# A minibinder for a bacterial DUF2867 domain-containing protein

Target sequence: MNDNYDYIDCFEEKINSTSVDISKVMLAFFESSPKWVDVLFKIRNKIVSLFGLKNEVLDIDKIILPFKVGDKVGFFKVFEAYDNEIVVGEDDAHLDFRVSILLDKKKGNLLSVKTMVNFNNTFGKLYFFLIRPFHIIIVRTIIRNMKRKLEIARKFQI

Starting binder sequence: MTKEEKLEKLFKELKKKEKEAMEESEEYFNRTKNGEENDEDEEEFAKKAAEYFEKMLKIIIKILELLEEE

Predicted structure:
């Protein structure tokens, strides 16, 4: 734990749409989670409660745009909000994480989802070993679903 | 076995199971690439994920117990 982040990944896709913006990207991001992710959050919350840490409840029905720093979308808090980038995440006793969702219009609507994690203790590191395979497939699936949703609107425009 | 040898074996088993889960996740991702509407495949994947979490948690608990020993 000696650098800015102990773990970093980044997944990118180009979005072929003339009407895409960060608000649509963020809505798509929170609406693109696979159904089986709910099971994983329930398991995570059960594990966290056994160690006396605070549980979080995902509530996508309360998404209010545009996002402001301090807003809470289910499990995530908004830490940074810019014209083309939103950074969400959570800090707790075992790990701190951030997810940067960036839409780069100068690179042809390049969508980037970057995950950054710091481990605060040995439990946090072990917990990340547990979830890492599913974290990767979750983000890859979310981006795949986001691309479809954001480009379907373009398909229906003549 | 020594404490260090026990920890080394437990971390090796964690890494092995994480690798197996990574391979299963990649297979699922590729299989669903074009047909994302199959709820039965999602349910099967979630069941395997729960089994993986149970096995990994047991290993993690053993590691944490060893780390608390003097």

All structures and outcomes here are computed, not measured.

## The two helices and their connecting loop

A to E at position 46, in the binder's helix 2, is a predicted loss for binding. A46 only grazes the target's W36, whereas the longer, charged E46 rests against it and the binder shifts. Binder E37 gains a salt bridge to target R148, but E18 loses its hold on target F129 and R132, and A21 leaves target P133. The shift may cost more than it brings. The starting design remains the parent, the best design so far and the basis of the next mutant.

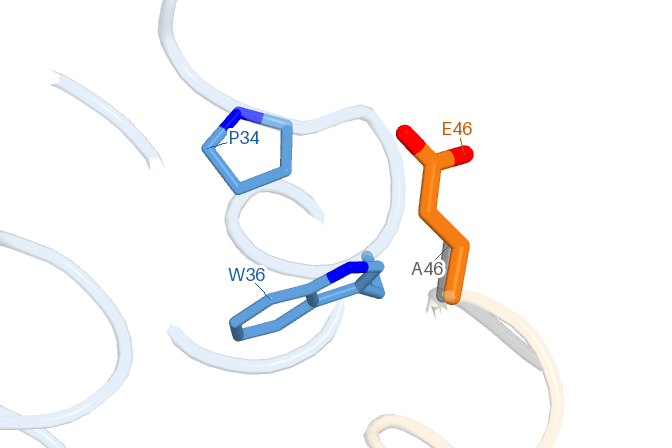
A to E at position 46 near target P34 and W36, with the old binder overlaid on the new pose, the old side chain gray, the new one orange and target residues blue. Each close-up shows one of several predicted models, with close polar atoms joined by dashes; the text follows the consensus of the predictions, so the two can differ.

E to Q at position 18 with L to P at position 64 is predicted to bind more weakly than the parent. In helix 1, Q18 trades a salt bridge with target R132 for hydrogen bonds to R132 and the F129 backbone. In helix 2, P64 gives up leucine's contacts with target F51, F123 and L126, and proline may also distort the helix. Either change could be responsible.

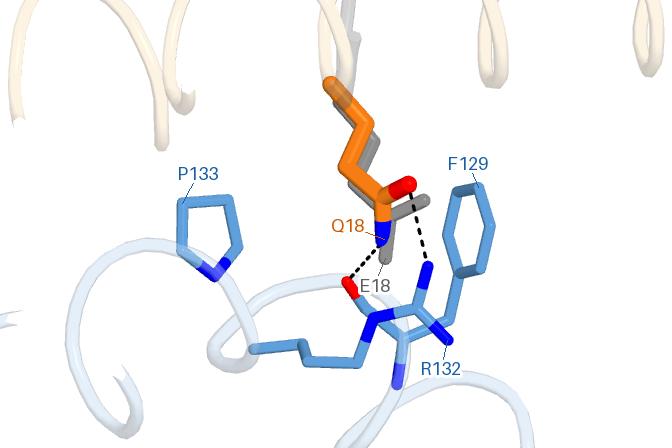
E to Q at position 18, beside target F129, R132 and P133.

In predicted binding, the mutant with D to E at position 39 is about unchanged. Neither acidic side chain makes steady contact with the target from this early part of helix 2. Binder L57 loses touch with target I47, at no apparent cost. The parent stays.

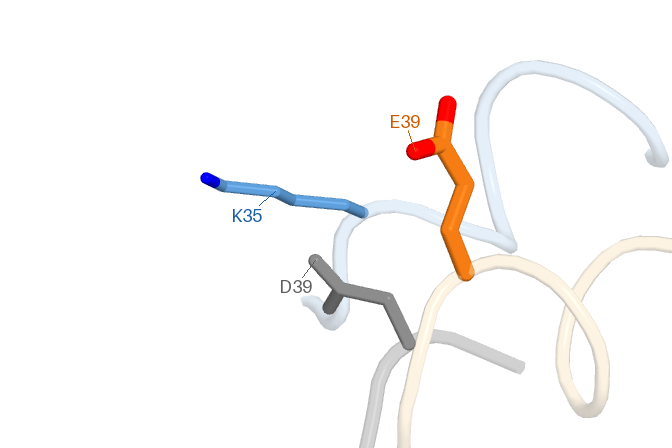
D to E at position 39, with target K35.

Modeled together, K to P at position 33 and L to A at position 57 appear to leave binding unaffected. Loop residue 33 only skims the target either way. A57 largely gives up leucine's contact with target I47, but binder F53 reaches I47 and binder I61 meets target F51, perhaps compensating. Neither change is kept.

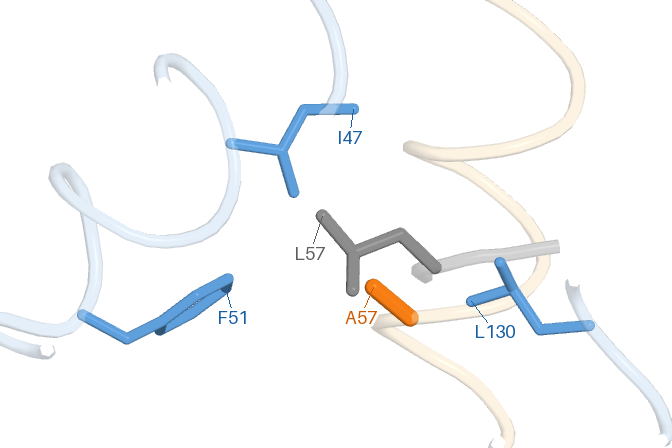
L to A at position 57, near target I47, F51 and L130.

## The C-terminal parts of the helices

Should the binder carry I to K at position 60 and L to T at position 64, its predicted affinity falls sharply. In the parent, I60 and L64 cover a hydrophobic patch formed by target F51, F123, L126 and L130. The mutant cannot be placed reliably on the target, plausibly because charged and polar side chains suit that patch poorly.

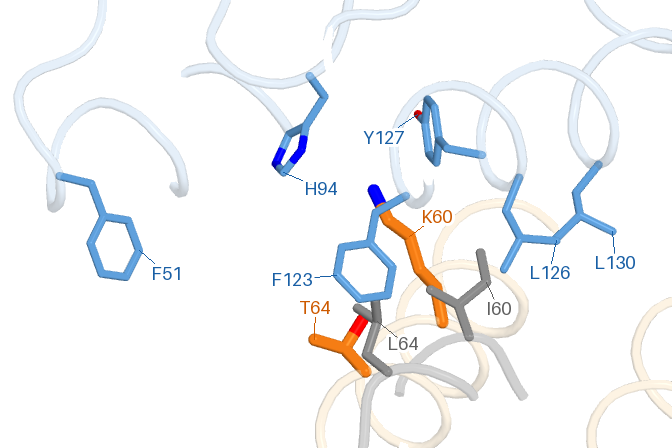
I to K at position 60 and L to T at position 64, around target F51, F123, L126 and L130.

F to W at position 29, in helix 1, is predicted to be binding-neutral. The larger ring still lies against target I137, R140 and R144. Hydrogen bonds from binder positions 29 and 32 to R144 disappear, while helix 2 gains some contacts and loses others. Either aromatic seems to fit, and F29 stays.

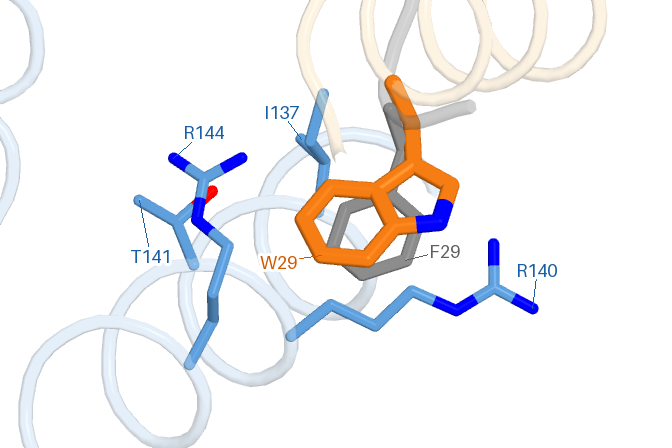
F to W at position 29, with target I137, R140, T141 and R144.

Against the parent, I to T at position 60 is computed to be weaker. The smaller, more polar T60 keeps target L126 but loses L130, and binder Y52 also stops resting on L130. A new contact between binder I61 and target F51 does not make up for this, suggesting that position 60 needs hydrophobic bulk.

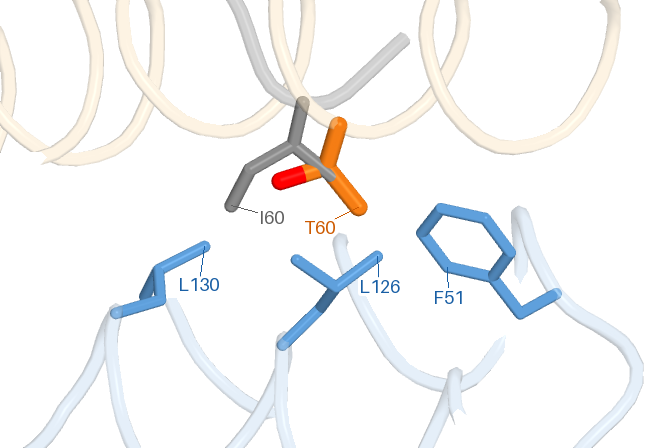
I to T at position 60, near target F51, L126 and L130.

## Helix 1 along the target surface

With E to H at position 18 and S to I at position 25, modeled binding is severely impaired. The parent's E18 pairs with target R132, and its small S25 sits against target I137. No reliable bound arrangement emerges for the mutant, so this result alone cannot distinguish loss of the charge from crowding by isoleucine.

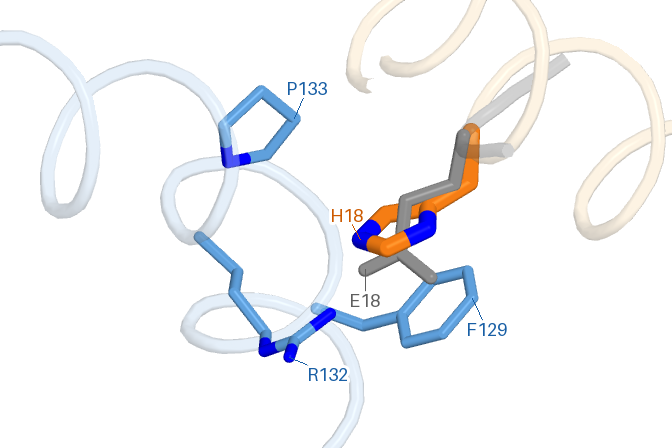
E to H at position 18, with target F129, R132 and P133.

The next mutant combines F to Y at position 11 with E to H at position 18, and in the model it appears to enhance binding. Y11 retains little of phenylalanine's contact with target L126. H18 loses the salt bridge to target R132 but stays against F129 and P133 and hydrogen-bonds to the F129 backbone. Binder K33, A46 and F53 gain contacts with target R148, W36 and I47, respectively, while binder Y52 lets go of target L130.

Neither change can be credited alone, and both enter the new parent. Since H18 is tolerated here, I25 is the likelier cause of the previous mutant's loss.

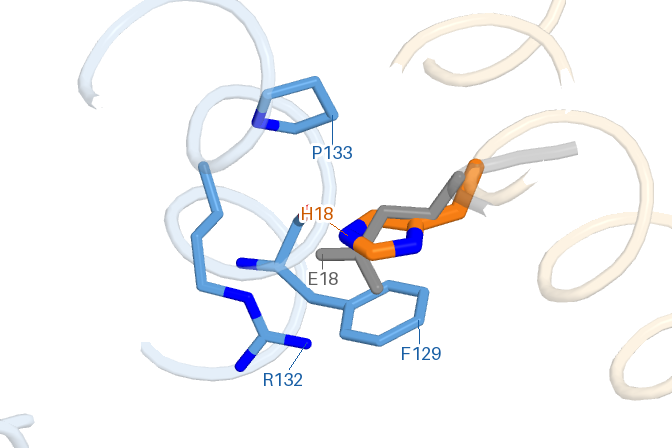
E to H at position 18, beside target F129, R132 and P133.

If the binder also carries K to N at position 15, its affinity is expected to hold steady. Both side chains merely brush target F129, which suggests that this position contributes little. K15 stays.

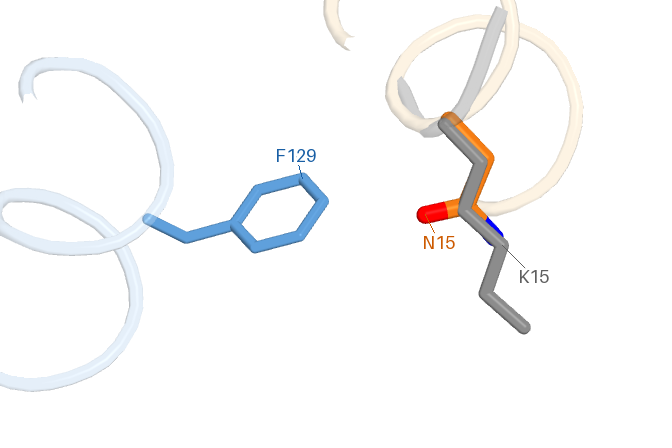
K to N at position 15, near target F129.

## The hydrophobic center and its rim

T to L at position 32 with L to T at position 64 is a computed loss for binding. L32 keeps a backbone hydrogen bond to target R144 but has no hydroxyl for the side-chain one. Nearby, binder F29 and K33 lose their holds on target R144 and R148, respectively. T64 keeps target F123 but loses L126. The cost could arise at either end of the interface.

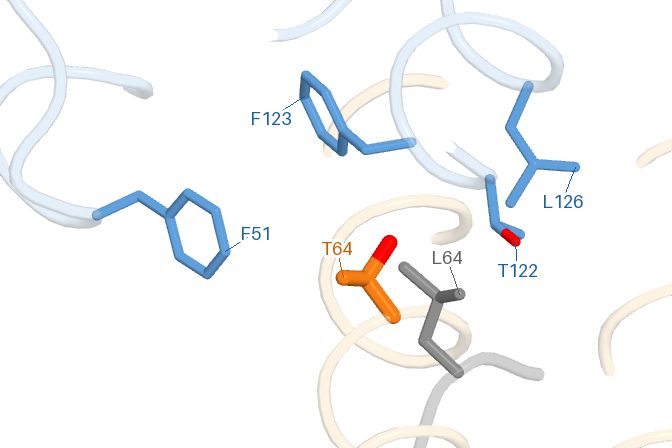
L to T at position 64, with target F51, T122, F123 and L126.

Compared with the parent, M to L at position 56 is predicted to be far weaker. From helix 2, M56 spans target L130 and F134, whereas L56 reaches only L130. Binder H18 also loses its hydrogen bond to target F129, and binder F53 leaves target I47. Both side chains are hydrophobic, so methionine's length and flexibility probably matter.

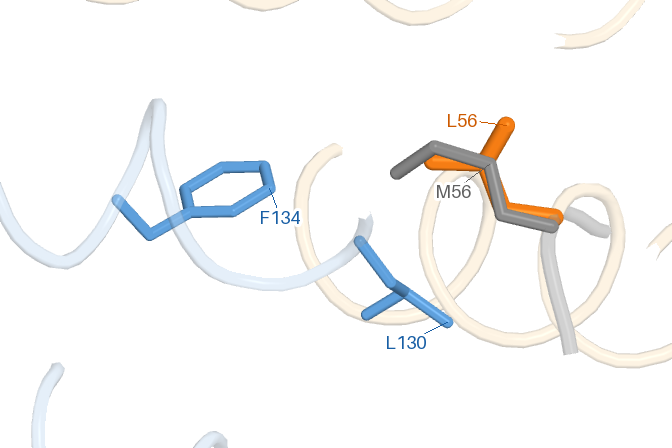
M to L at position 56, beside target L130 and F134.

Binding-wise, the mutant with A to L at position 21 and E to L at position 26 is predicted to be greatly impaired. L21 adds target F134 to alanine's contact with P133, while position 26 only grazes target R140 before and after. Binder M22, Y28 and K33 lose target I136, I137 and R148, respectively. The bulkier L21 may lever helix 1 away, though its effect is not isolated.

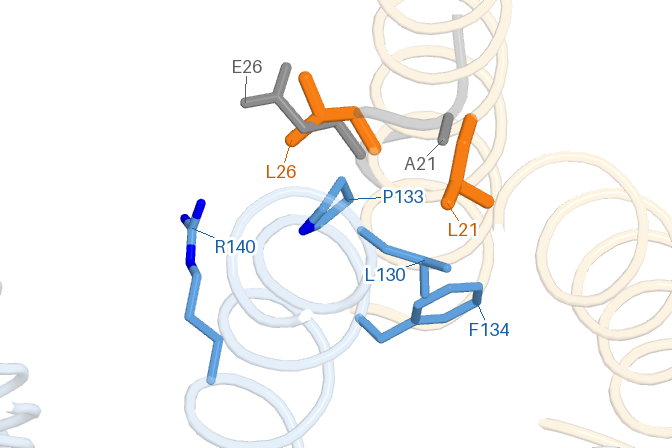
A to L at position 21 and E to L at position 26, with target L130, P133, F134 and R140.

Modeled alone, M to L at position 22 appears to impair binding. From helix 1, M22 touches target P133 and I136, but L22 retains only P133. As at position 56, the branched leucine seems to lack the reach.

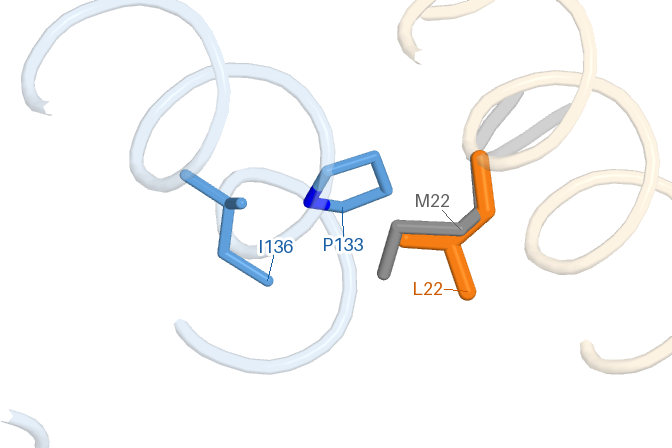
M to L at position 22, near target P133 and I136.

Should the binder carry K to R at position 33 and F to L at position 53, its computed affinity drops steeply. F53 nestles among target R44, I47, Y127, L130, I131 and F134. L53 keeps only L130 and F134 while adding L40, and binder M56 slips off F134. R33 loses the backbone hydrogen bond to target R148. Removing the well-enclosed ring is the likelier cause, but the loop change may contribute.

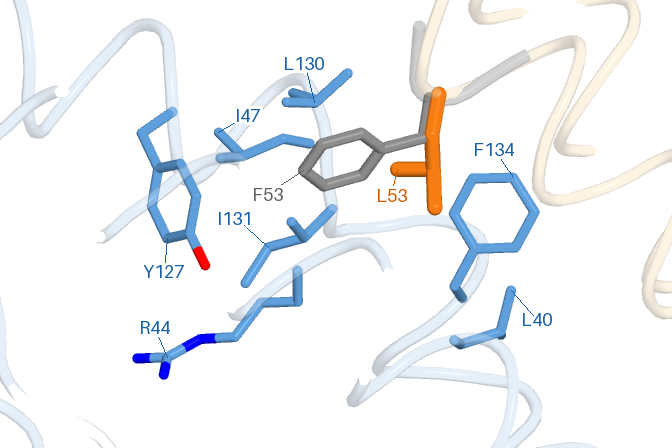
F to L at position 53, among target L40, R44, I47, Y127, L130, I131 and F134.

E to P at position 36, in the loop, is a predicted gain for binding. Neither residue makes steady contact with the target, so direct contacts do not explain it. Binder E42 does gain a hydrogen bond to the backbone of target K35, and proline may stiffen the loop in a way that positions the start of helix 2. The change is kept.

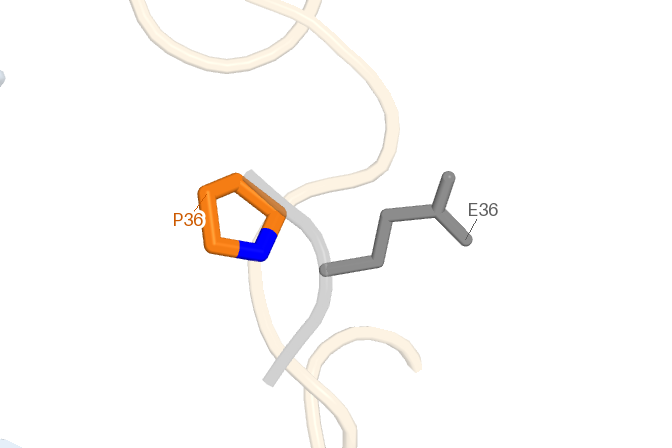
E to P at position 36, with the old binder overlaid on the new pose and no target residue close enough to show.

## The whole interface

The best design carries F to Y at position 11, E to H at position 18 and E to P at position 36. It is predicted to bind far better than the start, with a confidently modeled interface.

Final binder sequence: MTKEEKLEKLYKELKKKHKEAMEESEEYFNRTKNGPENDEDEEEFAKKAAEYFEKMLKIIIKILELLEEE

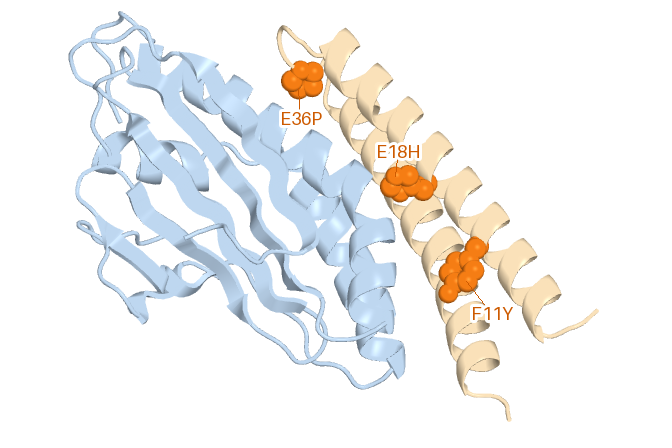
The final complex, with the target pale blue, the binder pale orange and side chains that differ from the start as orange spheres.

The predictions favor a hydrophobic face on helix 2: aromatic F53 among target I47, Y127, L130, I131 and F134, flexible M56 across L130 and F134, and nonpolar I60 and L64 over F123 and L126. On helix 1, they favor M22 reaching target P133 and I136, and accept either F or W at position 29 against target I137, R140 and R144. Positions 21 and 25 probably need to stay small, though that evidence comes from paired changes.

At the rim, the favored design has H18, introduced together with Y11, hydrogen-bonding to target F129 and R132. It also has T32 bonding to target R144, E42 bonding to the backbone of target K35 and W36, and proline at loop position 36.

The predictions argue against glutamate at position 46, polar side chains at 60 and probably 64, and leucine in place of either interface methionine or, most likely, F53. On this surface, the shape and reach of a side chain appear to matter along with its hydrophobicity.